# Reshaping a minibinder against a YbhB/YbcL family protein

Our starting design is a 74-residue minibinder that lays its first helix across a surface made mostly of loops. That surface belongs to the target, a YbhB/YbcL family Raf kinase inhibitor-like protein from Alphaproteobacteria. Nothing here has been assayed: the structures and all effects on binding are model predictions.

Target sequence: MRWTGKPRDSGGCHHAAMSDAFGDNEAVPVKFTKDGYNTSPPFSWGGLPDGTRELALVFEGVTPATHEPWVHWLVYKIPADAEDLPSGFKHAREPEEPMHVLQGSNGLGNVGYDGPSGTVGRTYRYRIRLFALDRAMDLEPGLDWKTFERAIKGHVLDQAELHARYERPG

Starting binder sequence: PPRVQRLSPDTVELVVDGESYLLDDRQLETVMMDAFNEPGIGTVAELNATLLRLIAEQGVRPASEEERQEALAQ

Folding the sequences together gives this model.
Amino acid sequence: MRWTGKPRDSGGCHHAAMSDAFGDNEAVPVKFTKDGYNTSPPFSWGGLPDGTRELALVFEGVTPATHEPWVHWLVYKIPADAEDLPSGFKHAREPEEPMHVLQGSNGLGNVGYDGPSGTVGRTYRYRIRLFALDRAMDLEPGLDWKTFERAIKGHVLDQAELHARYERPG
Amino acid sequence: PPRVQRLSPDTVELVVDGESYLLDDRQLETVMMDAFNEPGIGTVAELNATLLRLIAEQGVRPASEEERQEALAQ
């Protein structure tokens, strides 16, 4: 399944973000959640704008406007020539497996992927944003979202969104 | 606004209205995600009130400075 961010621009270079594990607005499989193996999901993309030098991805819980995003995963320094992120990144600041990237801190104050959880029987909504950046960023691993967002301000050529949900099984 | 600080591998501090609460990861995510999903929250004060209710539902009381320091030592 493939989606675009801005369908109005028929001549634009809007990139799309997707996952082989779940479709847009579909449930995150249990294996990628704290109720399973808490493994990072795979993601893929296409249609990157010309001039893209790096990518970054944030997996976040949907939050009210009065709060910063709740970060489940911040990953950056993704090579522009990569077509996907495989599943199963190590919980390290600069993992080499399955791909060499940098990972930021999540809402729990740890580095790397931290999957969905919650109250049994409630449905939670998530947003995955993929950023196409106009340069190779010179950033440290382990950044929180606020610091990362500030650092990339003015360098985002385009972004794509994928939405997901999770209901913790009883 | 609420603040989150990891104190140790097993303990995260959530500060709401100047009071410190010590939670594990699952408690913290439950409280935060349930608060974020409450309809009608438009102010920080409303968010904080919701967080305090949800923290209490987890059975968590405000932490003393001694308890906070013990968590930091781990």
């Amino acid at each position: 399944m493939r989606w675009t961010g801005k369908p109005r621009d028929s001549g634009g270079c809007h990139h799309a973000a997707m996952s082989d594990a779940f479709g847009d607005n579909e449930a995150v499989p249990v294996k990628f959640t704290k109720d399973g193996y808490n493994t990072s999901p795979p993601f893929s993309w296409g249609g990157l704008p010309d001039g893209t030098r790096e990518l970054a991805l944030v997996f976040e819980g949907v939050t009210p406007a009065t709060h910063e995003p709740w970060v489940h995963w911040l990953v950056y320094k993704i090579p522009a020539d990569a077509e996907d992120l495989p599943s199963g990144f190590k919980h390290a600041r600069e993992p080499e497996e399955p791909m060499h990237v940098l990972q930021g801190s999540n809402g729990l104050g740890n580095v790397g992927y931290d999957g969905p959880s919650g109250t049994v029987g409630r449905t939670y909504r998530y947003r995955i944003r993929l950023f196409a950046l106009d340069r190779a960023m010179d950033l440290e691993p382990g950044l929180d979202w606020k610091t990362f967002e500030r650092a990339i301000k003015g360098h985002v050529l385009d972004q794509a969104e994928l939405h997901a949900r999770y209901e913790r099984p009883g | 606004p609420p603040r989150v600080q990891r104190l140790s591998p097993d303990t995260v501090e959530l500060v709401v209205d100047g009071e410190s609460y010590l939670l594990d990861d699952r408690q913290l995510e439950t409280v935060m995600m349930d608060a974020f999903n409450e309809p009608g929250i438009g102010t920080v004060a409303e968010l904080n009130a919701t967080l305090l209710r949800l923290i209490a539902e987890q059975g968590v009381r405000p932490a003393s400075e001694e308890e906070r320091q013990e968590a930091l030592a781990q």

Along that helix, the binder's Leu28, Met32, Met33 and Phe36 gather around target Trp70. Charged residues flank them, with binder Arg26, Glu29 and Asp34 forming salt bridges to the target's Asp35, Lys34 and Arg122, respectively. From the binder's first strand, Arg6 reaches the target loop running from Leu108 to Asn110.

Each round makes substitutions in the best binder so far, which we call the parent sequence.

## 1. Arg6Ser + Gly42Leu

This pair ranks far worse than the starting design, and the model cannot place the binder reliably. In the parent, Arg6 hydrogen-bonds to the target's Leu108 backbone and Asn110, while Gly42 lies in a loop without lasting target contact. Serine may be too short, or leucine may strain the loop; we cannot separate the two.

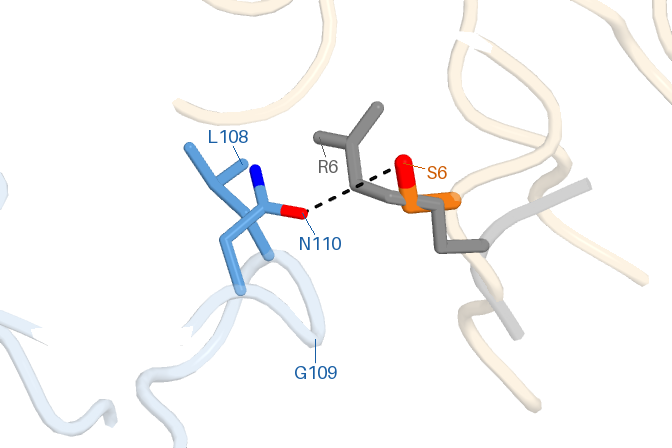
Arg6Ser beside target Leu108, Gly109 and Asn110, with the old side chain gray, the new one orange and target residues blue. Here and below, any dashes link polar atoms that lie close in one sampled model; the description keeps to bonds found in a majority of the models.

## 2. Glu29Met + Glu66Arg

These substitutions are expected to help. Glu29 had a salt bridge with target Lys34, but also sat near the negative charge of target Asp114. Methionine, neutral and flexible, instead nestles against the target's His72, Leu108 and Gly115 through Ser117. Position 66, in the third helix, stays off the interface. The new packing is a plausible explanation, though untested alone, and both substitutions enter the parent sequence.

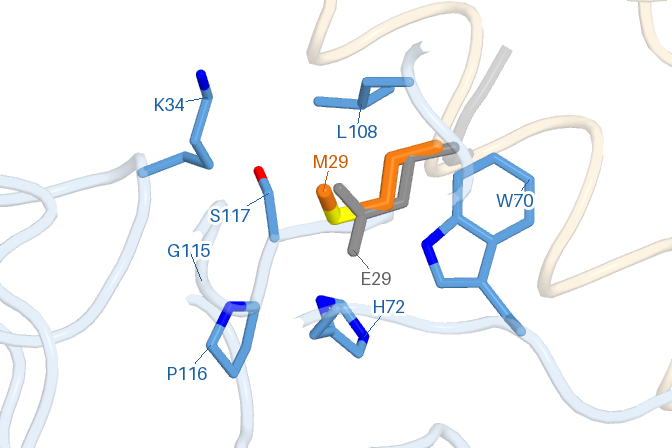
Glu29Met among target Lys34, His72, Leu108, Pro116 and Ser117.

## 3. Arg6Glu + Met33Phe

The prediction is a strongly destabilized complex, with no dependable binding arrangement. Glutamate reverses the charge at position 6 and lacks arginine's hydrogen-bond donors. Met33 had fitted against the target's Gly61, Trp70 and Tyr124, where a rigid ring might be awkward. Either substitution could be responsible.

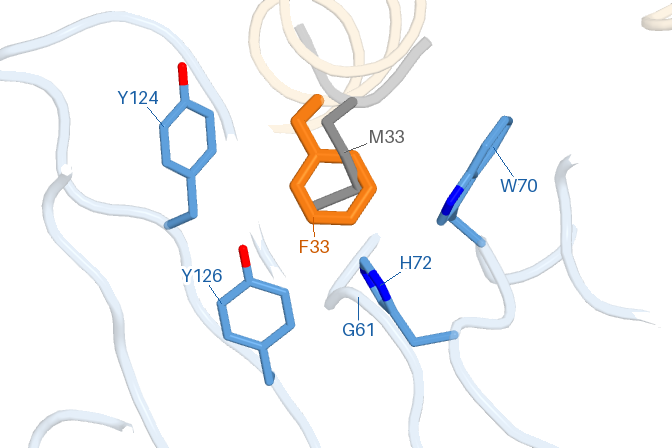
Met33Phe near target Gly61, Trp70, Tyr124 and Tyr126.

## 4. Arg26Glu + Phe36Ile

Here the design ranks much worse. Glu26 forms a salt bridge with target Arg168, replacing a close approach of like charges, but gives up arginine's links to target Asp35 and Ser117. Ile36 keeps phenylalanine's contact with target Thr63 and loses the one with target His67. Apparently the new charge pair cannot make up for these losses.

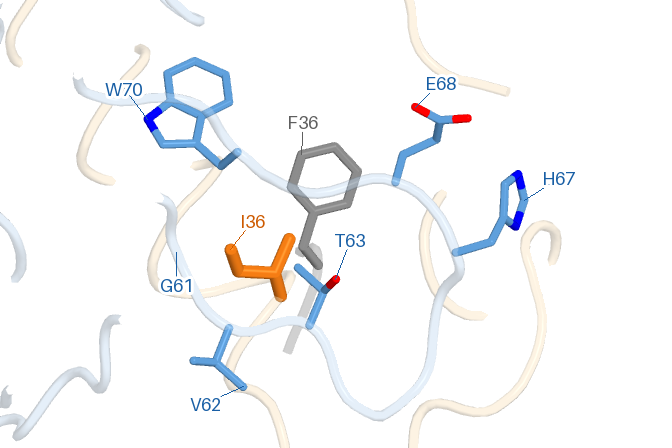
Phe36Ile near target Thr63, His67 and Trp70.

## 5. Arg6Glu + Thr30His

This combination is expected to hurt badly, leaving the binder's position unresolved. Thr30 had rested against target Gly118, where histidine might crowd the backbone. But Arg6 and its hydrogen bonds are gone too, so we learn little about histidine itself.

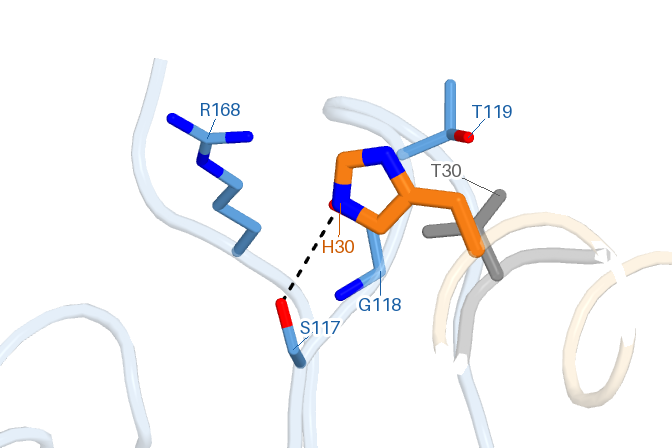
Thr30His beside target Ser117, Gly118 and Thr119.

## 6. Val4Gly + Arg26Lys

The result ranks worse than the parent sequence. Lys26 preserves the salt bridge to target Asp35 and touches target Lys34, but loses the hydrogen bond to target Ser117, so charge may be only part of arginine's job. Val4 merely grazed the target's Gly107 and Leu108, although putting glycine in a strand could loosen the binder's fold.

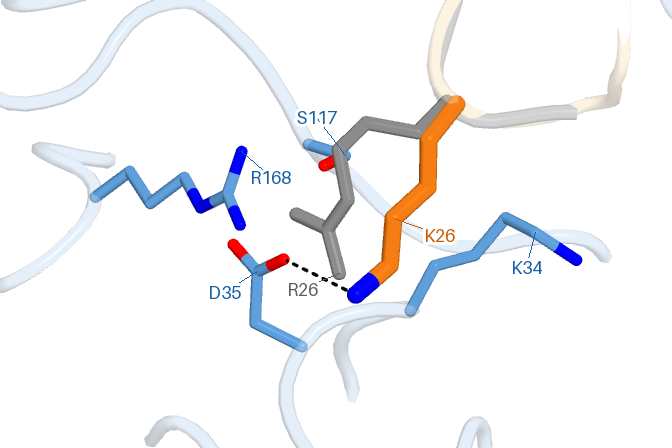
Arg26Lys among target Lys34, Asp35, Ser117 and Arg168.

## 7. Met29Trp + Met33Leu

Together these are predicted to destabilize the complex considerably. Trp29 picks up the target's Trp70 and Asp114 while losing its Pro116. Leu33 still meets target Trp70 and Tyr124, but no longer Gly61. Nearby, binder Asp25 loses its packing against target Lys34. Perhaps the bulky indole displaces the helix, or branched leucine fits less well than methionine.

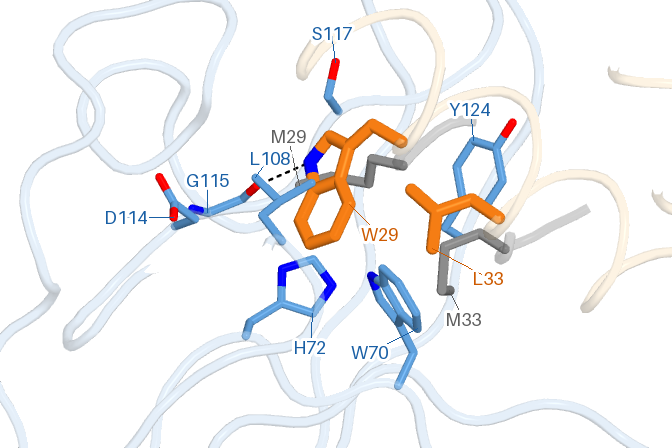
Met29Trp + Met33Leu against target Trp70, His72, Leu108, Ser117 and Tyr124.

## 8. Asp34Pro

On its own, this substitution ranks far worse. Asp34 had hydrogen-bonded to the target's Thr119 and Tyr124 and paired with its Arg122; proline only brushes them. Proline also lacks the backbone hydrogen that a helix uses for bonding, so the cost probably combines lost polar contacts with a distorted helix.

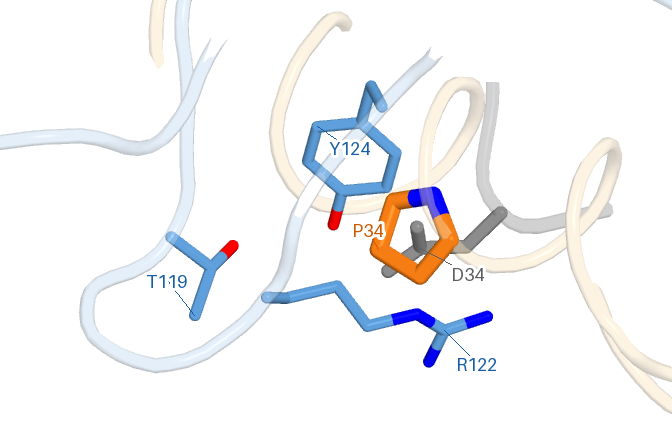
Asp34Pro facing target Thr119, Arg122 and Tyr124.

## 9. Arg6Asn

We expect this one to hurt substantially. Asparagine still touches target Gly109 and hydrogen-bonds to target Asn110, but the bond to the target's Leu108 backbone disappears, as does the salt bridge from binder Asp25 to target Lys34. Now position 6 is isolated. Arginine's reach and positive, donor-rich tip seem to matter, which also fits the serine and glutamate results.

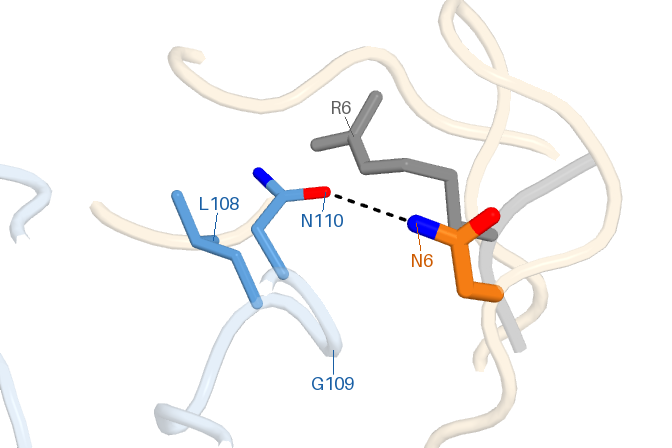
Arg6Asn beside target Leu108, Gly109 and Asn110.

## 10. Arg26Ala + Phe36His

This pair is predicted to destabilize the complex. Alanine is too short to keep any of Arg26's contacts, including the salt bridge to target Asp35. His36, smaller and more polar than phenylalanine, stays on target Thr63 but trades target His67 for Thr66. Both positions may contribute to the decline.

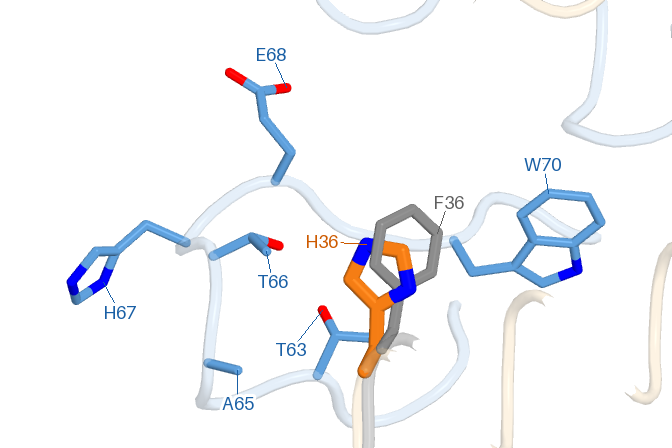
Phe36His near target Thr63, Thr66, His67 and Trp70.

## 11. Asp25Arg + Glu38His

The ranking is much worse, and the model settles on no clear placement. Asp25 had packed against target Leu108 and formed a salt bridge with target Lys34, which arginine might repel. Glu38, in a loop, had no persistent target contact. That makes charge reversal at position 25 the likelier cause, though we cannot be sure.

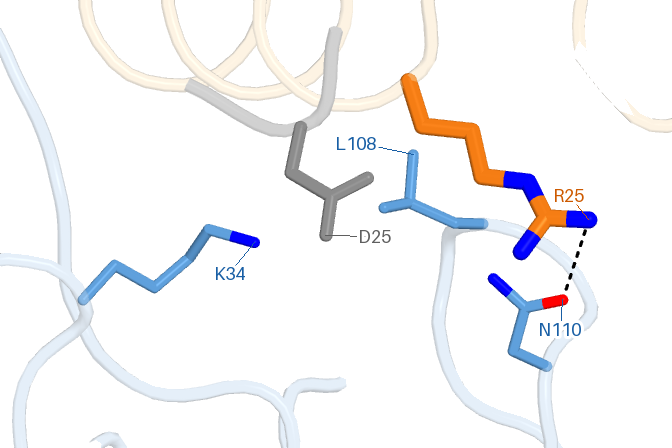
Asp25Arg near target Lys34, Leu108 and Asn110.

## 12. Asn37Gln + Leu54Gly

These substitutions are predicted to stabilize the complex. Asn37 only skimmed the target's Val62 through Pro64. Glutamine, one carbon longer, hydrogen-bonds to the backbones of target Val62 and Arg125 and lies against target Tyr124. Position 54, in the second helix, is away from the target, so the contacts suggest no benefit from glycine. The amide's extra reach probably matters, and we carry both substitutions forward.

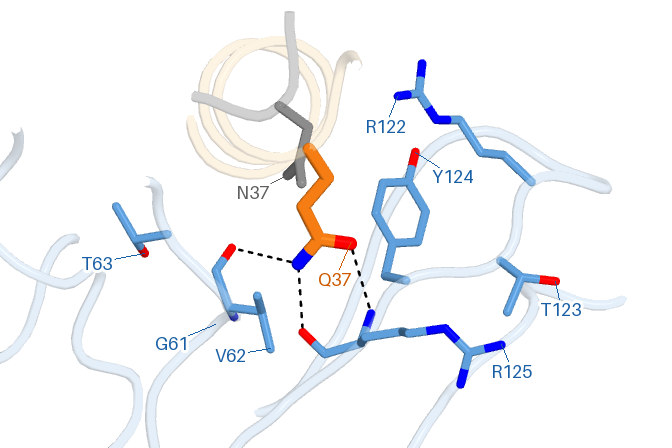
Asn37Gln among target Val62, Thr63, Tyr124 and Arg125.

## 13. Gln37Ala + Leu47Met

This variant ranks worse. Alanine still touches target Tyr124 but cannot make glutamine's hydrogen bonds to the target backbone. Met47 rests on target His67, just as leucine did. The missing amide is therefore the more plausible explanation.

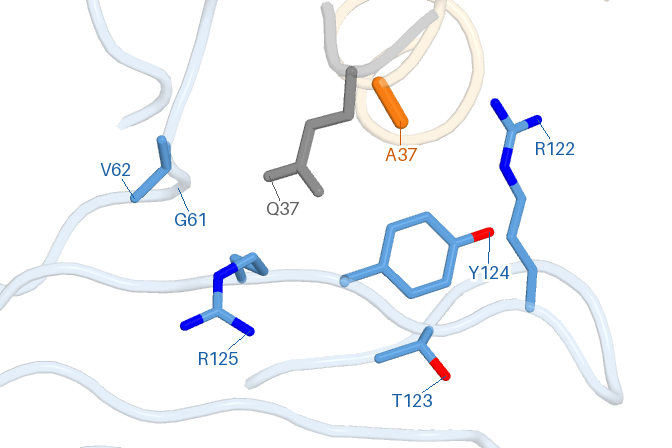
Gln37Ala near target Val62, Tyr124 and Arg125.

## 14. Met29Asp

This single substitution is expected to help. Methionine's broad packing gives way to hydrogen bonds with the target's Trp70, His72 and Ser117. The gain comes even though binder Asp25 loses its salt bridge to target Lys34, and binder Arg26 its hydrogen bond to target Ser117. So the original glutamate's charge was probably not the problem in itself: the shorter aspartate seems to put a carboxylate where the target's donors can meet it. Asp29 joins the parent sequence.

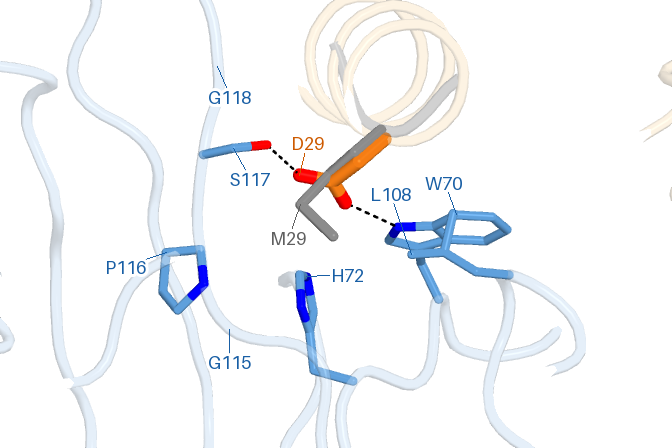
Met29Asp among target Trp70, His72 and Ser117.

## 15. Arg26Leu + Gln37Met

The pair is expected to hurt. Leu26 only grazes target Ser117, abandoning arginine's bonds to target Asp35 and the Lys34 backbone. Met37 lies against the target's Arg122 and Tyr124 but cannot reproduce glutamine's backbone hydrogen bonds. Nonpolar contact appears to be a poor exchange, though we cannot divide the cost between the positions.

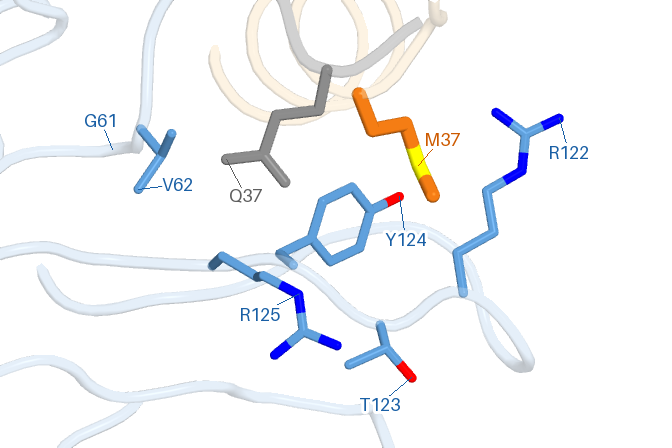
Gln37Met near target Val62, Arg122, Tyr124 and Arg125.

## What this target wants

The best design comes from round 14 and differs from the start by Glu29Asp + Asn37Gln + Leu54Gly + Glu66Arg. It ranks far better than the starting design, and its interface is predicted with confidence.

Final binder sequence: PPRVQRLSPDTVELVVDGESYLLDDRQLDTVMMDAFQEPGIGTVAELNATLLRGIAEQGVRPASERERQEALAQ

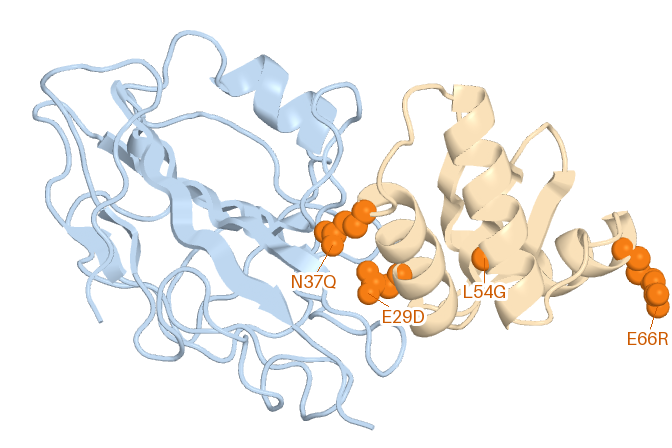
The final complex, with the target pale blue, the binder pale orange and side chains that differ from the start shown as orange spheres.

The predictions favor a helix that combines hydrophobic packing with precisely placed polar groups. The binder's Leu28, Met32, Met33 and Phe36 cover target Trp70. Every design that replaced Met33 or Phe36 ranked worse, although each carried another substitution.

The clearest preferences come from single substitutions: a long arginine at position 6 for the target's Leu108 loop, a short aspartate at 29 for its Trp70, His72 and Ser117, and aspartate over proline at 34, facing its Thr119, Arg122 and Tyr124. Paired substitutions also support an acid at 25, arginine at 26 opposite target Asp35, and glutamine at 37 to reach the target backbone. Binder Gly54 and Arg66 have no demonstrated role.

The predictions argue against shortening Arg6, reversing interface charges, putting proline in the binding helix or trading Gln37's amide for a nonpolar group. Here, the length and bonding geometry of a side chain appear to matter more than how much of the target it touches.